Variants of a minibinder against a Rickettsieae transglycosylase SLT domain

The surface covered by this binder was a mostly helical patch on a transglycosylase SLT domain-containing protein from Rickettsieae. It ran along the target's C-terminal helix, where nonpolar side chains lay between basic ones, and extended to the start of a neighbouring helix and a loop near the N-terminus.

Target sequence: MPQLIQKIEKEHEIPSGLLAAIASVESGLKPYAIGVSGKSVKASSKEEAKQIIKQYLAKGITNIDIGIMQINWRWHAKEFDQDLDDMLNPLQNIMYAAQLLKSLHEKHQSWQKAVRYYHSAKDEHHRKYSKAVLVSWLKQN

Starting design, an 80-residue minibinder: SRETARRIFEGGLRALAAATPEDVGEPIPEFAAKLDRYFSPAIARGLSRVLVRYLESGSTDIPGLIRELLRTYDYVEARE

In silico complex, binder last:
Amino acid sequence: MPQLIQKIEKEHEIPSGLLAAIASVESGLKPYAIGVSGKSVKASSKEEAKQIIKQYLAKGITNIDIGIMQINWRWHAKEFDQDLDDMLNPLQNIMYAAQLLKSLHEKHQSWQKAVRYYHSAKDEHHRKYSKAVLVSWLKQN
Amino acid sequence: SRETARRIFEGGLRALAAATPEDVGEPIPEFAAKLDRYFSPAIARGLSRVLVRYLESGSTDIPGLIRELLRTYDYVEARE
Repeated sequence: MPQLIQKIEKEHEIPSGLLAAIASVESGLKPYAIGVSGKSVKASSKEEAKQIIKQYLAKGITNIDIGIMQINWRWHAKEFDQDLDDMLNPLQNIMYAAQLLKSLHEKHQSWQKAVRYYHSAKDEHHRKYSKAVLVSWLKQN
Repeated sequence: SRETARRIFEGGLRALAAATPEDVGEPIPEFAAKLDRYFSPAIARGLSRVLVRYLESGSTDIPGLIRELLRTYDYVEARE
């Protein structure tokens, strides 16, 4: 997993370790992590994760964070053609997060702001999030 | 080169010196982005540990942070 994230960082010109730091803070590097309206929901497998997500979607709940990079369904599912297998696939999940983070950096010209706005859908404690990412990033040296 | 690394390091210190205690949020990420790229592994580790300690402590002592970074850089560089 770390080597995959490192390769994707290089390909997207993201500073070494930054995407890995976000993954660590978001999911603890767990490939099938689920957050529902800000609360972690345990899943033991990709198939269990899919079933849990489908059940919440059937109830009309769309604020669901999916996978290792915690990609939000409400905001991003259309970019995966609403395909949960792709959203849970670690490679596809990390690739999308890298594209998103790079676009946020291009827009704001600041990695601090890119990290802040990466989390913005969860918004309540953005300074705490940004500090956690920065500490995780620095500890990788 | 050592000259290039030192110049980049001193630029980072100047950015920290200009920051307010509650808004080191730009200079420290900018430093972090450069650590792996421009410095030896030993220097990068030393500076990272100083920065982490500052962040985790909740300190507002920027002059103290700058002194500790400089002392650490000089110490590690001398052993390389």

The binder met this patch with its second and third helices. In each round, a change was made to the best design so far, called the reference, and the variant was compared with it. All structures and outcomes were computed predictions, and none was measured.

Round 1 made Leu55Met in the binder's third helix, and the variant was predicted to bind worse than the starting design. Leu55 had rested against target Leu134 and Val135 and formed a backbone hydrogen bond with Lys131. With methionine, the binder could not be placed on the target with confidence, so its new contacts were unknown. The branched leucine may have fitted this nonpolar spot better than a longer, more flexible chain. The starting design remained the reference.

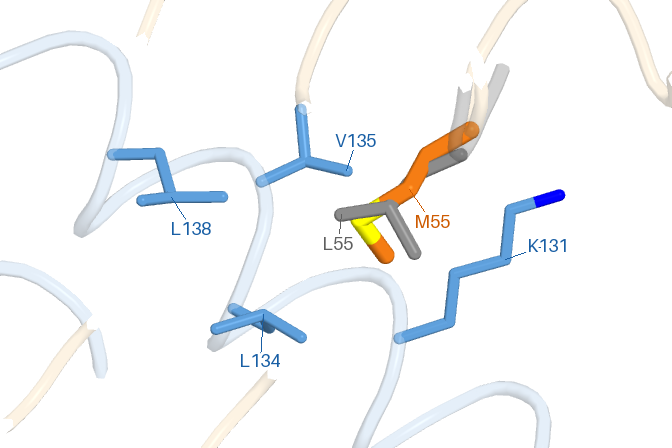
Leu55Met is shown with the old side chain in gray, the new one in orange, and target Lys131, Leu134, Val135 and Leu138 in blue. Throughout, dashed lines are the polar contacts of just the one model drawn; the discussion ignores those that don't recur across predictions.

Round 2 made Ala33Ser in the second helix, and the modelled grip on the target neither tightened nor loosened. Serine lay against target Pro15 and Trp137 just as alanine had. Either small side chain seemed to fit beside these rings, and the added hydroxyl found no hydrogen bond on the target. Alanine stayed.

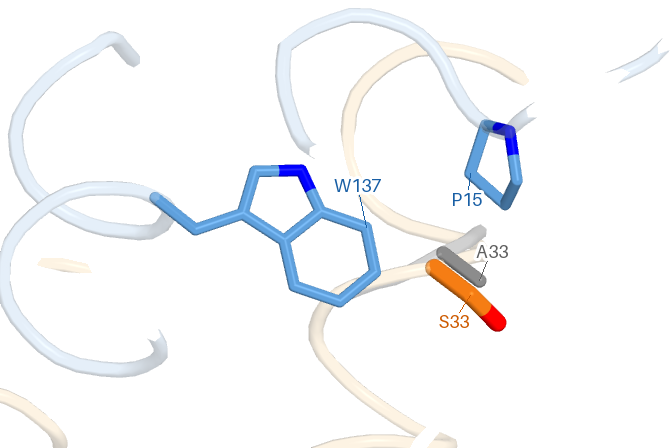
Ala33Ser is shown beside target Pro15 and Trp137.

In round 3, with Gly25Leu in the second helix, the predicted interaction was greatly strengthened. Glycine had only grazed target Gln112, whereas leucine reached Arg127 and Lys131, and binder Glu30 gained a contact with target Trp111. Arginine and lysine have long hydrocarbon stems beneath their charges, which a leucine can cover. That packing probably helped, as may the greater tendency of leucine to form a helix. This variant became the reference.

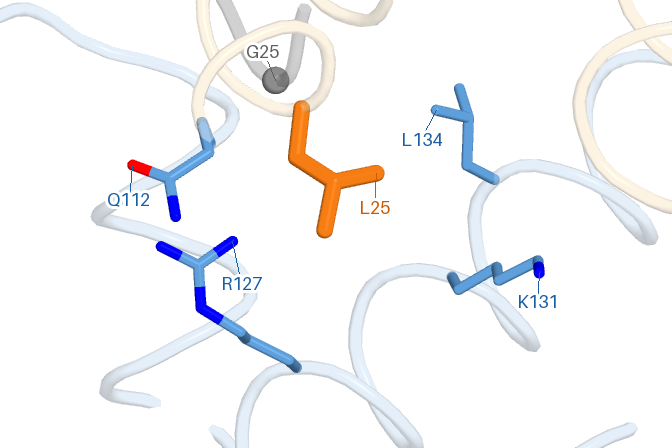
Gly25Leu is shown with target Gln112, Arg127, Lys131 and Leu134.

Round 4 made Asp23Thr in the loop before the second helix, and the variant was expected to bind about the same as the reference. Neither residue kept a steady contact with the target, which suggested that the negative charge added little there. Binder Leu25 lost its contact with target Lys131 at no evident cost. The change was not kept.

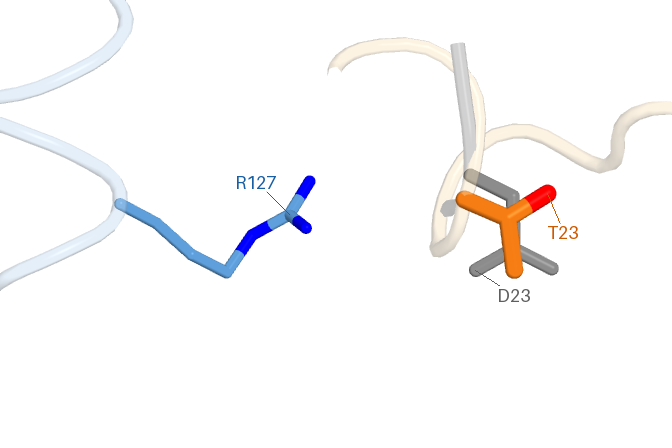
Asp23Thr is shown near target Arg127.

Round 5 made Gly12Phe in the first helix, and the computed binding improved. The contacts did not explain this, since neither glycine nor phenylalanine steadily touched the target. Replacing a flexible glycine may have stabilised the helix, or the ring may have filled space within the binder's own fold, but both ideas were conjecture. The change was carried forward, making Gly12Phe/Gly25Leu the reference.

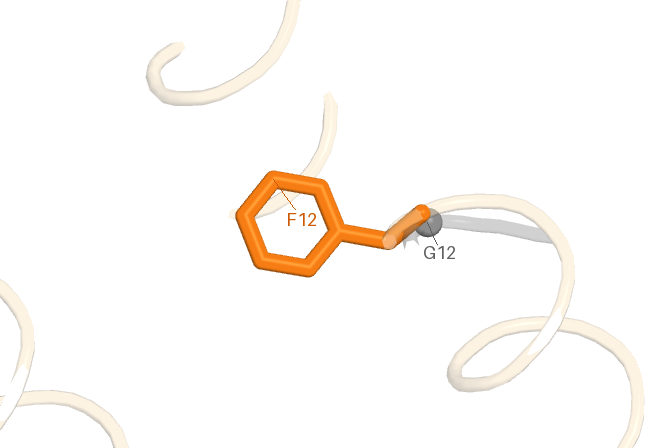
Gly12Phe is shown on the binder, with no target residue close enough to be drawn.

Round 6 made Pro29Tyr in the second helix, and the variant was predicted to bind better than the reference. Proline had touched target Gln112 and Leu134. Tyrosine kept those contacts, extended to Trp111, Val115, Ser130 and Trp137, and formed a hydrogen bond with the backbone of Ser130. Nearby, binder Leu25 exchanged target Arg127 for Ser130, and binder Glu30 no longer leaned on target Trp111.

Tyrosine appeared to suit this site because its ring could cover nonpolar surface on both target helices, while its hydroxyl offered a partner to a backbone group. Removing proline may also have favoured a regular helix in the binder. The reference became Gly12Phe/Gly25Leu/Pro29Tyr.

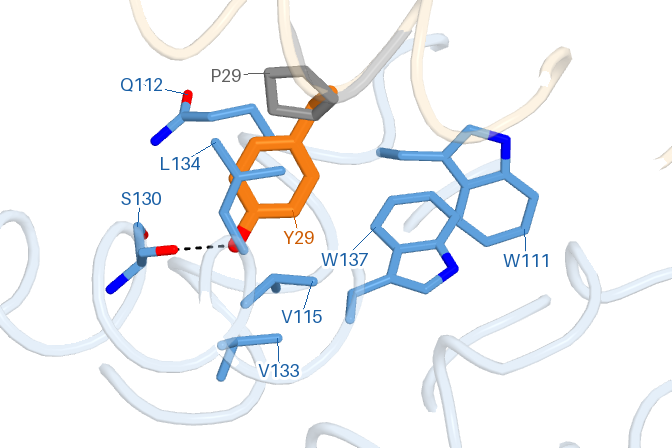
Pro29Tyr is shown among target Trp111, Gln112, Val115, Ser130, Val133, Leu134 and Trp137.

Round 7 made Glu22Asn in the loop before the second helix, leaving the modelled grip about as tight as before. Glu22 had formed a backbone hydrogen bond with target Arg127, which asparagine only brushed, and binder Leu55 gained packing against target Lys131. The hydrogen bond may have been worth little, or the new packing may have offset its loss. Glutamate was retained.

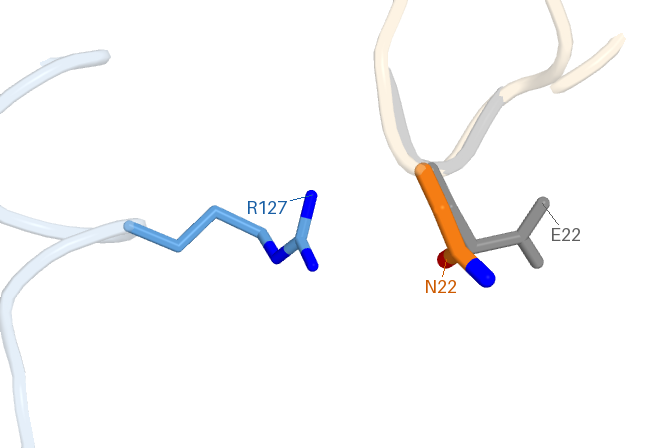
Glu22Asn is shown next to target Arg127.

In round 8, with Asp36Lys in the second helix, the predicted interaction was preserved. Aspartate had lain against target Ser16, while lysine met Asn141 at the target's C-terminus instead. Both partners were uncharged, polar loop residues, which may be why reversing the charge mattered so little. The reference kept aspartate.

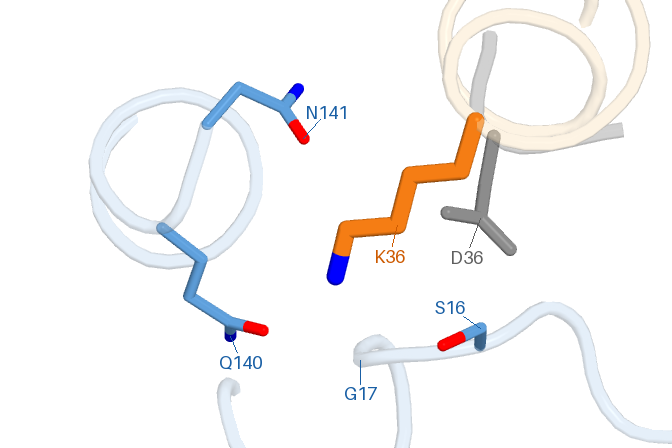
Asp36Lys is shown with target Ser16, Gly17, Gln140 and Asn141.

Round 9 made Leu25Phe in the second helix, and the variant was expected to bind much as the reference did. Phenylalanine kept leucine's contacts with target Ser130 and Lys131 and also reached Arg127. Taken with round 3, this suggested that a sizeable nonpolar side chain was what counted, and that leucine was already large enough. Leucine stayed.

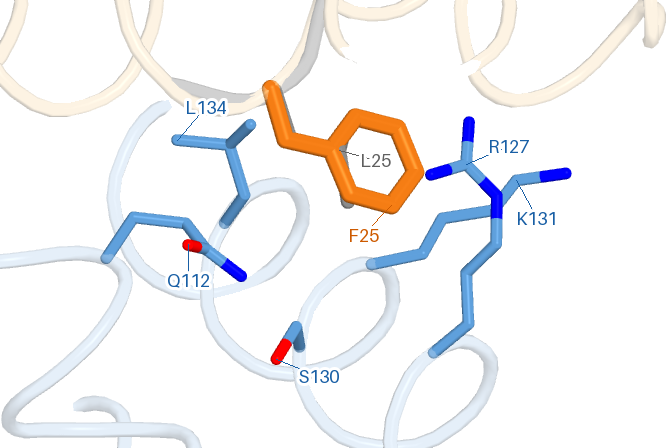
Leu25Phe is shown with target Gln112, Arg127, Ser130, Lys131 and Leu134.

Round 10 made Glu56His in the third helix, and the computed binding was essentially no different. Histidine remained against target Val135 but lost the salt bridge that glutamate had made with Lys139. Exposed ion pairs often contribute little because water competes for both charges, and that may have applied here. The change was set aside.

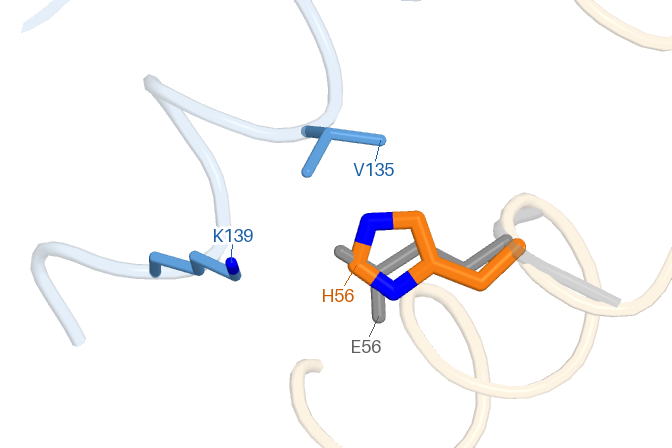
Glu56His is shown beside target Val135 and Lys139.

Round 11 repeated the loop change Asp23Thr, now on Gly12Phe/Gly25Leu/Pro29Tyr, and the variant was predicted to bind about equally well. In this background aspartate made glancing contact with target Arg127, and threonine had no lasting contact at all. As in round 4, the position seemed too peripheral to matter, and the reference was unchanged.

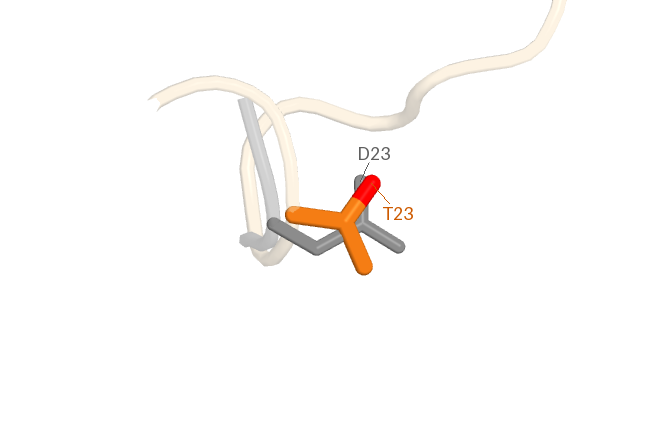
Asp23Thr is shown with no target residue near enough to appear.

Round 12 made Pro21Gln in the same loop, and the modelled grip was neither tighter nor looser. Proline had just skimmed target Arg127, and glutamine found no regular partner on the target. Neither the rigidity of the former nor the polar amide of the latter appeared to offer an advantage. Proline was kept.

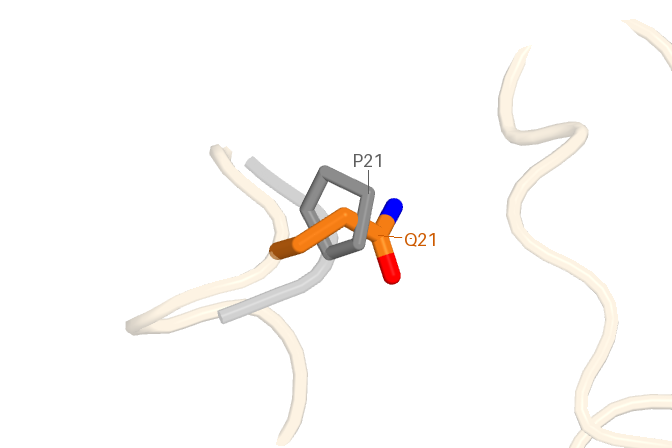
Pro21Gln is shown without target residues, as none lay close enough to draw.

In round 13, with Ala32Leu in the second helix, the predicted interaction held at about the same strength. Alanine in the reference touched target Trp137, and leucine added Leu138, but the adjacent binder Ala33 lost its own contact with Trp137. The extra bulk may simply have redistributed the packing over this nonpolar stretch. The change was not carried forward.

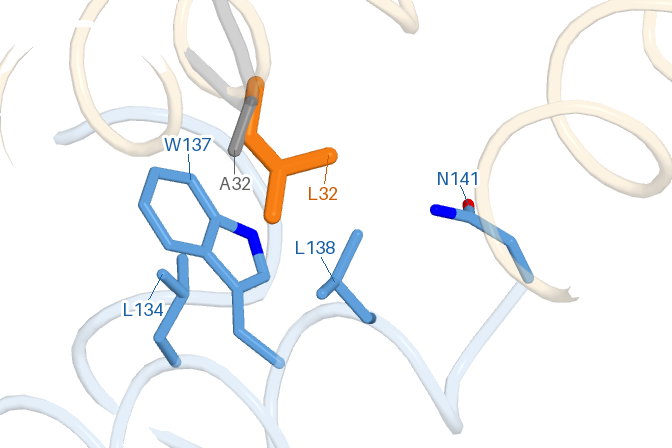
Ala32Leu is shown with target Leu134, Trp137, Leu138 and Asn141.

Round 14 made Val52Ile in the third helix, and the variant was expected to bind about as well as the reference. Both side chains sat against target Leu138 and Lys139, and binder Leu55 picked up packing with target Lys131. Isoleucine is branched like valine and just one carbon larger, so it probably did the same job. Valine remained.

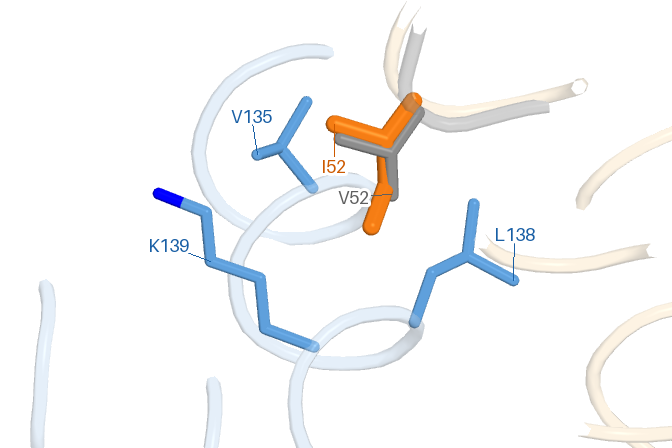
Val52Ile is shown beside target Val135, Leu138 and Lys139.

Round 15 made Asp36Thr in the second helix, with no real difference in computed binding. Where aspartate had rested on target Ser16, threonine only lightly touched Ser16 and Asn141. Binder Glu22 also lost its backbone hydrogen bond with target Arg127. Acidic, basic and neutral side chains had now fared alike at position 36, pointing to a tolerant edge of the interface. Aspartate stayed.

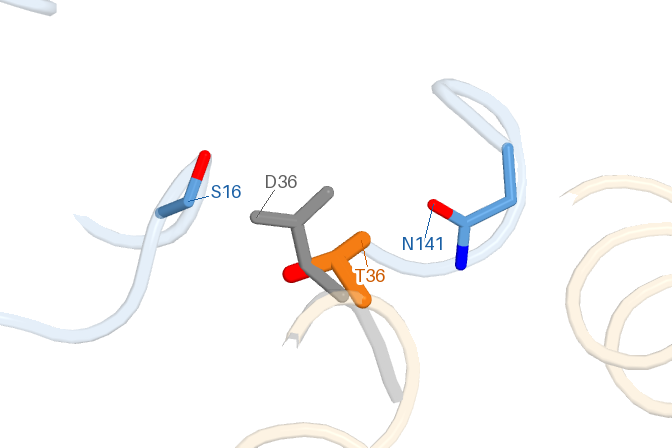
Asp36Thr is shown with target Ser16 and Asn141.

Round 16 made Arg45Thr in the third helix, and the variant was predicted to bind on a par with the reference. Threonine kept arginine's contact with target Asn141, so the long, charged side chain seemed unnecessary for it. Elsewhere, binder Leu55 gained packing against target Lys131, and binder Asp36 lost touch with target Ser16. The change was not kept.

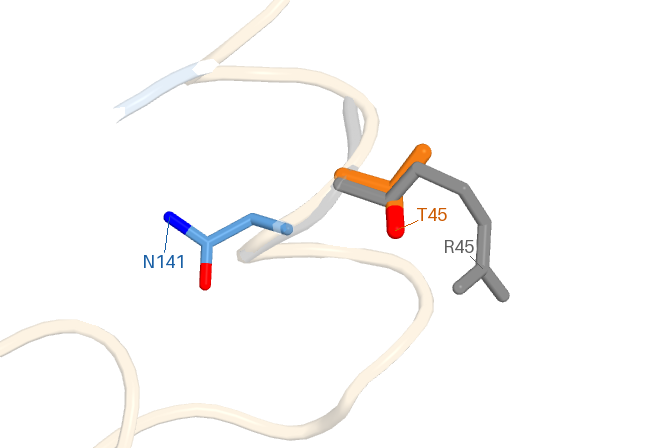
Arg45Thr is shown next to target Asn141.

The best design overall was Gly12Phe/Gly25Leu/Pro29Tyr. It was predicted to bind far better than the starting design, and its interface was modelled with confidence.

Final sequence: SRETARRIFEGFLRALAAATPEDVLEPIYEFAAKLDRYFSPAIARGLSRVLVRYLESGSTDIPGLIRELLRTYDYVEARE

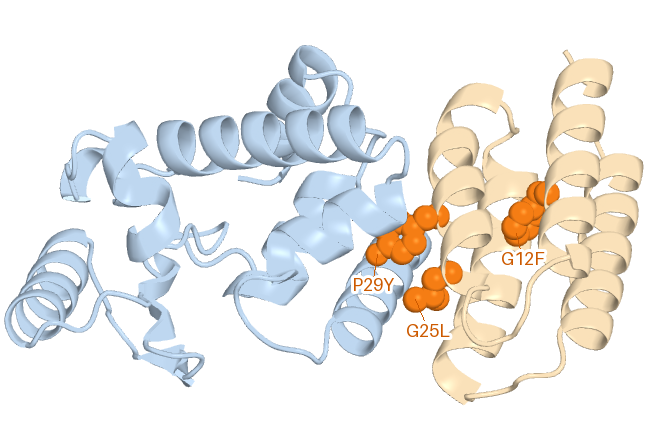
The whole final complex is shown with the target in pale blue, the binder in pale orange, and the side chains of Gly12Phe/Gly25Leu/Pro29Tyr as orange spheres.

Against this target, the predictions favoured broad nonpolar coverage of the C-terminal helix around Leu134, Val135, Trp137 and Leu138. On the binder's second helix, they favoured leucine or phenylalanine at position 25, against target Ser130 and Lys131, and tyrosine at 29, reaching across to target Trp111 and Val115 and bonding to the Ser130 backbone. Alanine sufficed at 32 and 33. On the third helix, leucine was preferred at 55, and valine or isoleucine served at 52. Away from the interface, phenylalanine was favoured over glycine at 12. Binder Ile28 and Leu51 added nonpolar contacts, and Glu26, Glu30 and Ser48 formed hydrogen bonds with target Ser110, the Trp111 backbone and Asn141 respectively, although none of these positions was varied.

The choices to avoid, by the same predictions, were glycine at binder positions 12 and 25, proline at 29 and methionine at 55. The changes tried around the rim, at 21, 22, 23, 36, 45 and 56, made little difference even when they removed a salt bridge or reversed a charge. What the predictions favoured most was well-fitted nonpolar and aromatic side chains on the binder's helices.